The target was the MSP domain-containing protein from Triticinae.

Target sequence: MEVPNLFMQISAYPWELLEFDLLELNFPFEINKKIPCSLQLTNVTDDYVAFDIEMMGILRYCIEPEKRVVPPRSKCNVMVTLQPHERVPHAMVCKDELFILRCAAVSEGLTAEDISEDMLNKKSGKEEADKVTLKVVILPITVD

Starting minibinder sequence: NDLNPKRIRRGAREEFPGWSDAQLDQFVEIFKTRFEAVKAANGYVTRLDMVRIWEQVRAIIEAQ

Predicted starting complex, target first:
Amino acid sequence: MEVPNLFMQISAYPWELLEFDLLELNFPFEINKKIPCSLQLTNVTDDYVAFDIEMMGILRYCIEPEKRVVPPRSKCNVMVTLQPHERVPHAMVCKDELFILRCAAVSEGLTAEDISEDMLNKKSGKEEADKVTLKVVILPITVD
Amino acid sequence: NDLNPKRIRRGAREEFPGWSDAQLDQFVEIFKTRFEAVKAANGYVTRLDMVRIWEQVRAIIEAQ
């Protein structure tokens, strides 16, 4: 019997600051429609964790929120919405679409407006900085 | 370049408290090697890749 969930467990791994409830972002494509994908982040530390999100590639997405500070042991829902397109994206385009999340432990009291590039992935000097890459999968839907 | 070996080692120490320092050093070294191989092949390393590497290297250390 196949055991498909062993490699797709949602719990946080020990190197992580945030747990992700998805391994890949899936968008069941429909022409001229917004396609949402919801992602839940869990701060699995006793620290405040700041994150920001960037989509890499040429397709258009709306991300809400694009950045936030997550309190210790708390959850944050992120909605990523693929914007309407008049035609199915070419397979070559879909292969380069990535979701990049950067995060770091931060001091209590910071707000999303306080989040800076140096804080999240540059040479901050803190061991707690992290970068998480998720593949974006655009799923073709055939309508008969 | 994007890998944080200190965090990987700390995570393994916490997950596998019975491992020796030699086992932790080996774990990190093999992990880094596989990470770089995936990065070279694909241009990036996804979270799914990280999960797969972790489980593979853990199994290698435990088979010894």
């Amino acid at each position: 019997m196949e055991v498909p969930n062993l490699f797709m467990q949602i719990s946080a791994y020990p190197w992580e600051l945030l747990e992700f409830d998805l391994l890949e972002l899936n968008f069941p494509f429909e022409i001229n429609k917004k396609i949402p994908c919801s992602l839940q982040l869990t701060n699995v530390t006793d620290d405040y964790v700041a994150f920001d999100i960037e989509m890499m590639g040429i397709l258009r997405y709306c991300i809400e929120p694009e950045k936030r500070v997550v309190p210790p042991r708390s959850k944050c829902n992120v909605m990523v919405t693929l914007q309407p397109h008049e035609r199915v994206p070419h397979a070559m385009v879909c292969k380069d679409e990535l979701f990049i999340l950067r995060c770091a432990a931060v001091s209590e009291g910071l707000t999303a407006e306080d989040i800076s590039e140096d804080m999240l992935n540059k040479k901050s000097g803190k061991e707690e900085a992290d970068k998480v890459t998720l593949k974006v999968v655009i799923l073709p839907i055939t309508v008969d | 370049n994007d890998l944080n070996p200190k965090r990987i080692r700390r995570g393994a120490r916490e997950e596998f408290p019975g491992w020796s320092d030699a086992q932790l050093d080996q774990f990190v070294e093999i992990f880094k090697t596989r990470f770089e191989a995936v990065k070279a092949a694909n241009g990036y390393v996804t979270r799914l890749d990280m999960v797969r590497i972790w489980e593979q290297v853990r199994a290698i250390i435990e088979a010894q």

All structures and binding effects described here were computed, and none was measured.

## Mutant 1: positions 4, 46 and 54

With lysine in place of Asn4, glutamine in place of Thr46 and methionine in place of Trp54, this mutant was predicted to bind far worse than its parent, the starting design. The binder's Trp54 had rested against target Tyr13, Pro14 and Trp15, and its Thr46 against target Thr133, while Asn4 only grazed the target. The mutant could not be placed reliably, and no single mutation could be blamed.

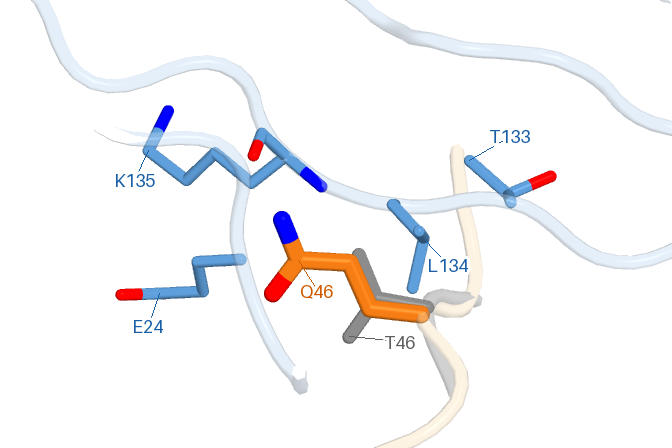
Glutamine (orange) in place of Thr46 (gray), overlaid on the parent's pose near target Thr133, Leu134 and Lys135 (blue). The close-ups each come from a single predicted structure, whose polar contacts are dashed; the text follows the consensus of the predictions, so the two can differ.

## Mutant 2: position 3

Built with phenylalanine in place of Leu3, this mutant was the stronger predicted binder and became the parent. Neither side chain kept steady contact with the target. However, the binder shifted, and its Asn1 gained hydrogen bonds to target Lys131 and Thr133, suggesting an indirect benefit.

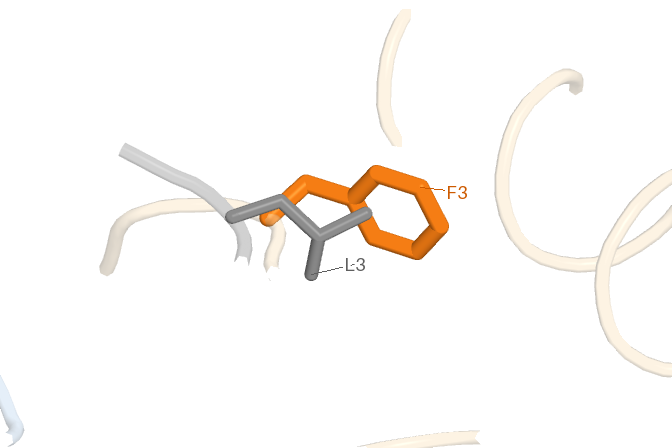
Phenylalanine in place of Leu3, with no target residue close enough to show.

## Mutant 3: position 55

For aspartate in place of Glu55, the computed call was no real difference, and the parent stayed. The shorter acid kept the hydrogen bond to target Tyr13, so either length apparently served.

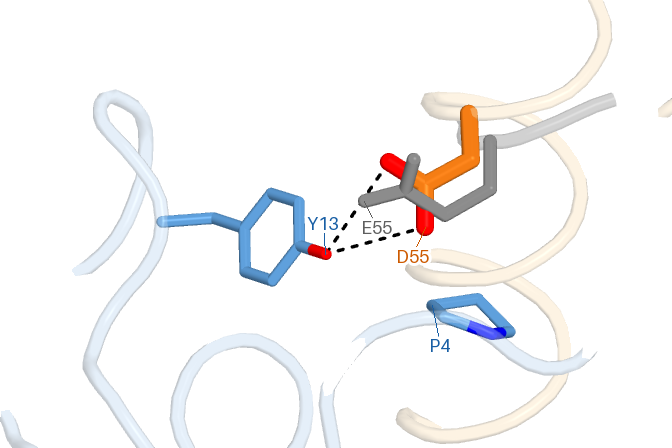
Aspartate in place of Glu55, near target Pro4 and Tyr13.

## Mutant 4: position 46

Isoleucine in place of Thr46 was predicted to weaken binding greatly and was dropped. The loop threonine had leaned on target Thr133. Isoleucine keeps the branched shape but lacks the hydroxyl, though without a dependable model of the complex the cause remained unclear.

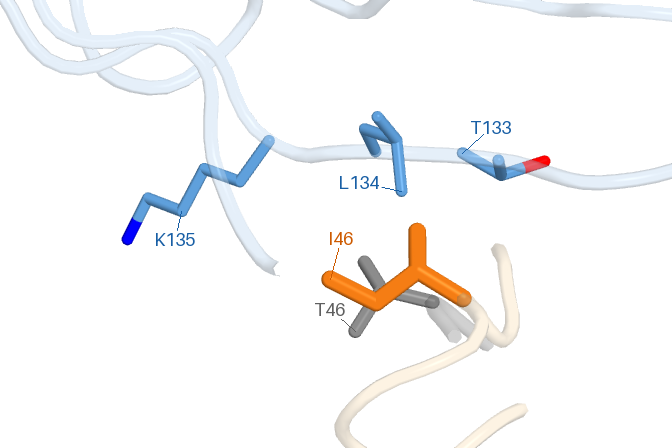
Isoleucine in place of Thr46, overlaid on the parent's pose near target Thr133, Leu134 and Lys135.

## Mutant 5: positions 45 and 48

Modelling isoleucine in place of Val45 and phenylalanine in place of Leu48 gave impaired binding, so neither was kept. Binder position 45 still only brushed target Thr133. The new ring on the third helix settled against target Met8 and Leu23, where leucine had made little contact, but binder Asn1 lost a hydrogen bond to target Thr133.

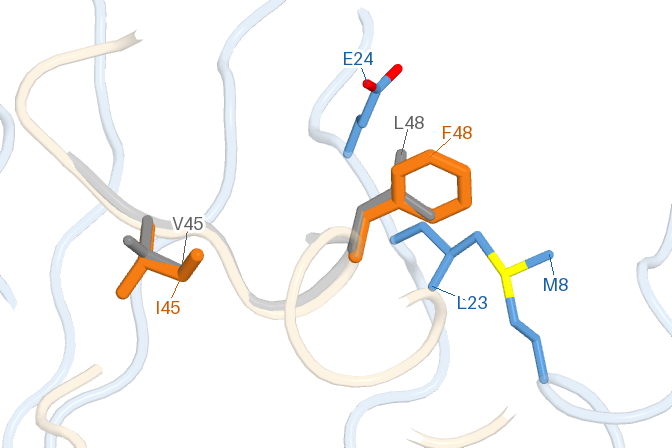
Phenylalanine in place of Leu48 and isoleucine in place of Val45, with target Met8, Leu23 and Glu24.

## Mutant 6: positions 34, 36 and 46

With tyrosine in place of Arg34, aspartate in place of Glu36 and isoleucine in place of Thr46, the modelled mutant looked like a better binder and became the parent. Its Ile46 touched target Lys135 as well as Thr133, while its Asn4 and Arg47 gained hydrogen bonds to the backbone of target Ala129 and Gln9, respectively.

The same isoleucine had fared badly alone, so one or both of the other mutations changed its fortunes. Both lay on the second helix with no steady target contact, and may have acted through the binder's fold.

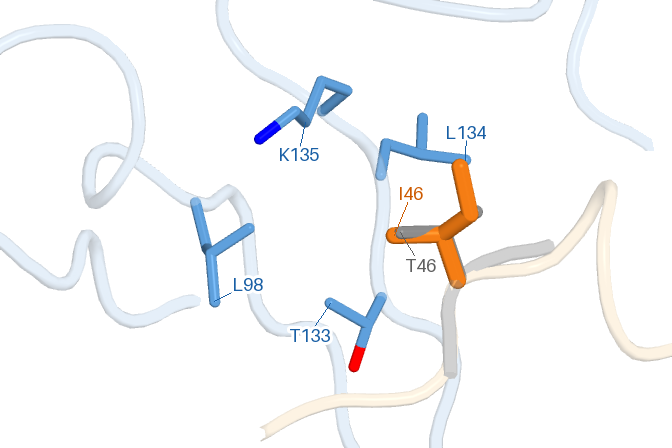
Isoleucine in place of Thr46, near target Leu98, Thr133 and Lys135.

## Mutant 7: position 55

Built with tyrosine in place of Glu55, this mutant was by far the weaker predicted binder and was discarded. Glutamate had hydrogen-bonded to target Tyr13, and the mutant found no convincing placement. Since aspartate had been tolerated, the site may suit an acid better than a bulky ring.

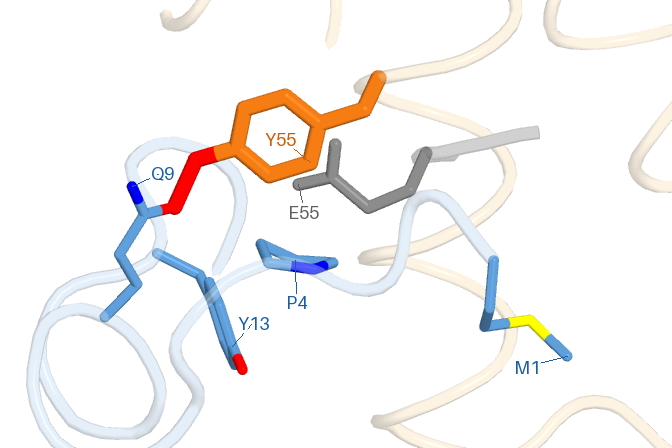
Tyrosine in place of Glu55, near target Pro4, Gln9 and Tyr13.

## Mutant 8: positions 14 and 15

For arginine in place of Glu14 and alanine in place of Glu15, the computed call was better binding, and both were carried forward. On the binder's first helix, Arg14 now skimmed target Pro14, and Ala15 lay against that proline as glutamate had. Removing two acids may have eased repulsion from a target surface bearing Glu16 and Glu127, but neither mutation was tested alone.

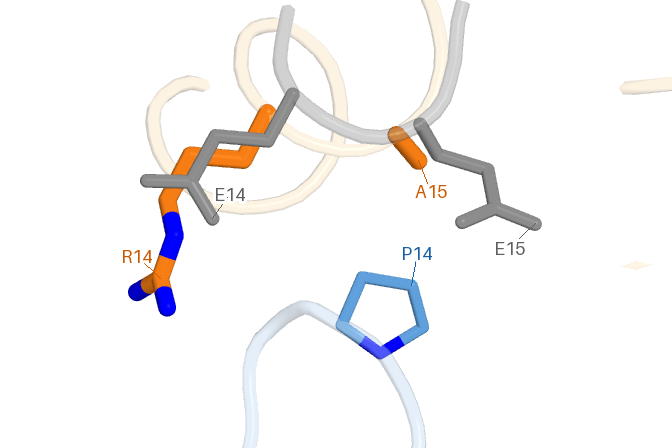
Arginine in place of Glu14 and alanine in place of Glu15, beside target Pro14.

## Mutant 9: positions 7, 10 and 52

Tyrosine in place of Arg7, glutamine in place of Arg10 and isoleucine in place of Arg52 weakened predicted binding, so the parent stayed. Binder Arg7 had lain against target Trp15 and hydrogen-bonded to the backbone of that residue and Glu127. Tyrosine instead met target Glu128, Ala129 and Asp130. Binder Gln10 lost arginine's salt bridge to target Glu127, and position 52 had no steady contact either way. The two first-helix arginines were probably the costly losses.

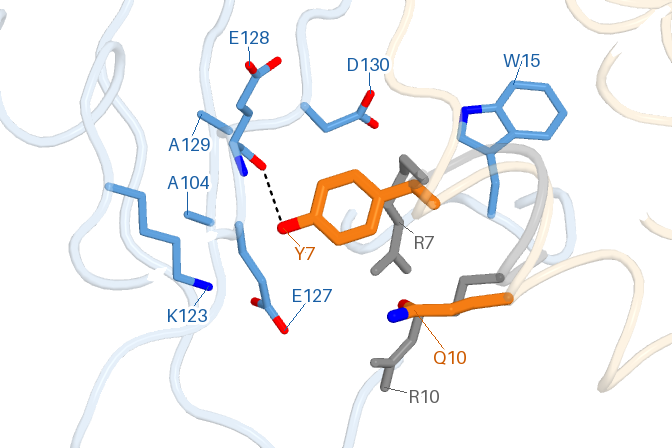
Tyrosine in place of Arg7 and glutamine in place of Arg10, near target Trp15 and Glu127 through Asp130.

## Mutant 10: positions 1 and 50

Modelling proline in place of Asn1 and lysine in place of Met50 gave severely impaired binding, and both were dropped. Proline lost asparagine's contact with target Lys131, and lysine lay against target Tyr13 instead of Trp15. The binder shifted and its Asn4 lost its hold on the target backbone, a disruption either mutation could have started.

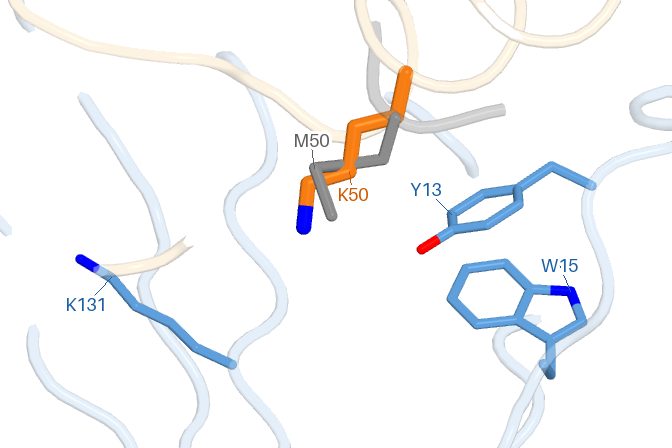
Lysine in place of Met50, near target Tyr13, Trp15 and Lys131.

## Mutant 11: position 46

With glutamine in place of Ile46, the modelled mutant looked like a far worse binder and was set aside. Isoleucine had rested on target Thr133, whereas glutamine yielded no trustworthy complex, echoing the first mutant. A long, flexible polar side chain may fit this loop poorly.

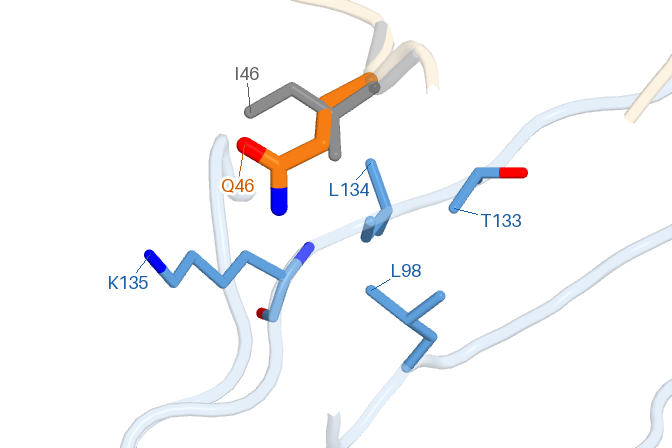
Glutamine in place of Ile46, overlaid on the parent's pose near target Leu98, Thr133 and Lys135.

## Mutant 12: positions 7, 50 and 54

Built with tyrosine in place of Arg7, valine in place of Met50 and methionine in place of Trp54, this mutant was much the weaker predicted binder and was not kept. All three original residues had touched target Trp15, and the mutant had no reliable placement. Changing them together plausibly dismantled the packing around that ring.

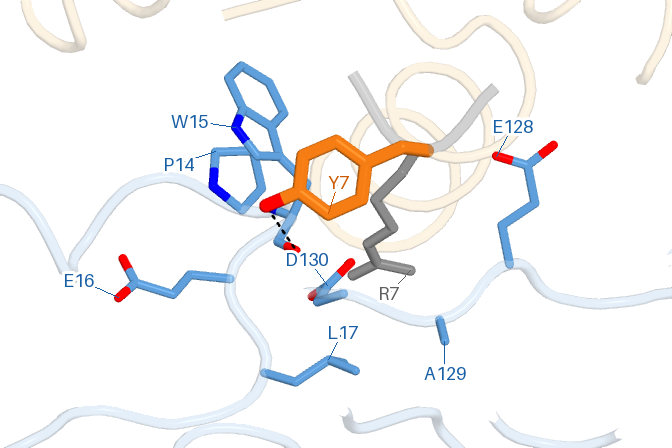
Tyrosine in place of Arg7, near target Trp15, Leu17 and Ala129.

## Mutant 13: position 56

For glutamate in place of Gln56, the computed call was essentially no difference, and the parent stayed. Only a glancing contact with target Met1 disappeared, suggesting that this position contributed little.

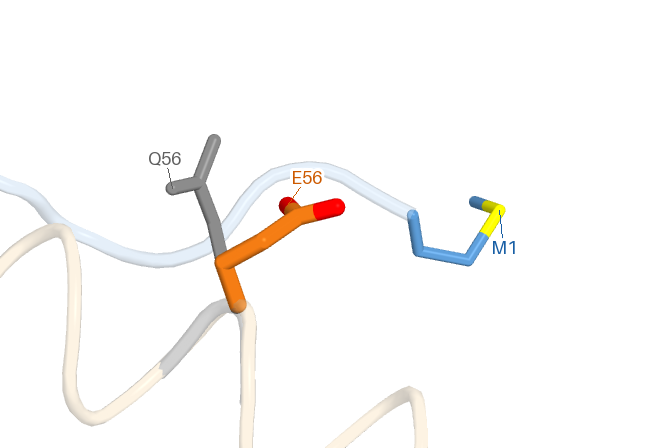
Glutamate in place of Gln56, near target Met1.

## Mutant 14: positions 50 and 55

Phenylalanine in place of Met50 and asparagine in place of Glu55 sharply weakened predicted binding and were rejected. The ring reached both Tyr13 and Trp15 of the target, but asparagine lost glutamate's hydrogen bond to that tyrosine, and the binder moved. Crowding, the missing bond or both could have been responsible.

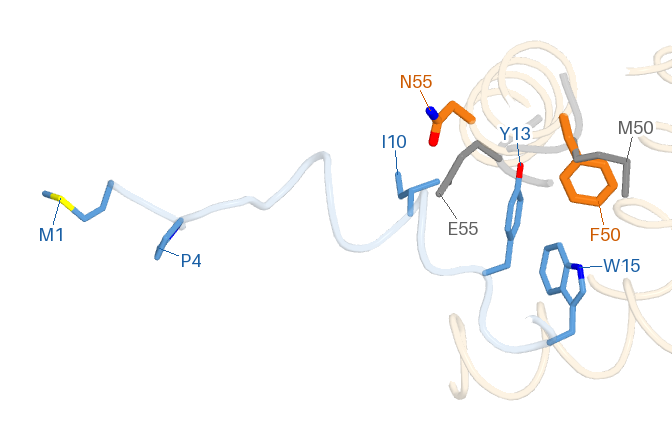
Phenylalanine in place of Met50 and asparagine in place of Glu55, near target Ile10, Tyr13 and Trp15.

## Mutant 15: positions 46, 50 and 56

Modelling threonine in place of Ile46, lysine in place of Met50 and glutamate in place of Gln56 gave impaired binding, so the parent remained. Threonine touched target Thr133 and Lys135, and glutamate touched target Met1. Lysine stayed on target Trp15 and added a salt bridge to target Asp130. Binder Arg47 lost contact with target Leu134, but otherwise the contacts did little to explain the decline.

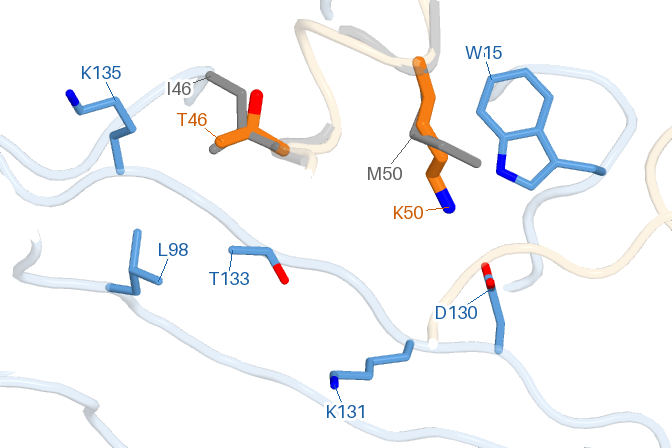
Threonine in place of Ile46 and lysine in place of Met50, near target Trp15, Asp130, Thr133 and Lys135.

## Mutant 16: positions 4 and 15

With alanine in place of Asn4 and leucine in place of Ala15, the modelled mutant looked like a far worse binder and was dropped. Leucine still met target Pro14, but alanine could not replace asparagine's hydrogen bonds to the backbone of target Lys126 and Ala129. Binder Arg10 also lost its salt bridge to target Glu127. A looser grip on that loop was a likely cause, though leucine's bulk may have contributed.

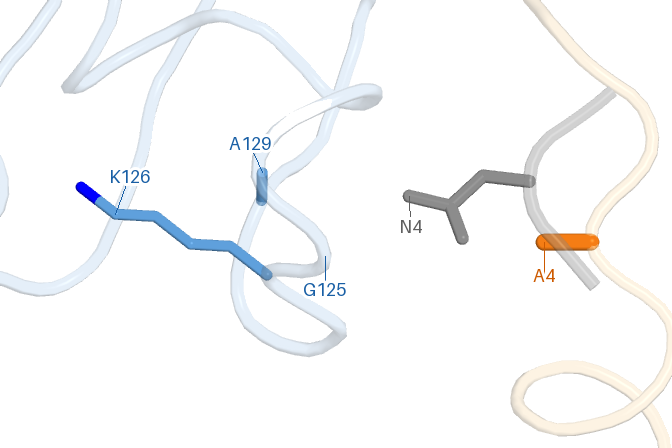
Alanine in place of Asn4, near target Gly125, Lys126 and Ala129.

## What the predictions favored

The best design was mutant 8, predicted to bind far better than the start. It carried Phe3, Arg14, Ala15, Tyr34, Asp36 and Ile46.

Final sequence: NDFNPKRIRRGARRAFPGWSDAQLDQFVEIFKTYFDAVKAANGYVIRLDMVRIWEQVRAIIEAQ

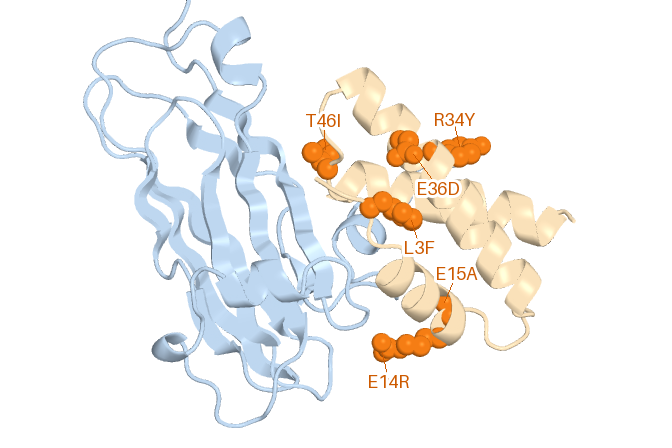
The final complex, with the target pale blue, the binder pale orange and the mutated side chains as orange spheres.

The predictions favored hydrophobic cover for target Tyr13, Pro14 and Trp15, supplied by binder Ile8, Ala15, Met50, Val51 and Trp54, with an acid at position 55 to hydrogen-bond the tyrosine. The target loop from Gly125 to Ala129 suited polar partners: binder Asn4 and Arg7 for its backbone, and Arg10 for its Glu127. Binder Arg47 paired with target Glu16 and bonded backbone to backbone with target Thr133. Beside it, position 46 suited a compact, branched side chain, though isoleucine was favored only alongside the second-helix mutations.

The predictions argued against glutamine at binder position 46 and tyrosine at 55. Less certainly, because the mutations came in groups, they also argued against keeping both acids at 14 and 15, and against replacing Asn4, Arg7, Arg10, Met50 or Trp54, even when the replacement added a contact.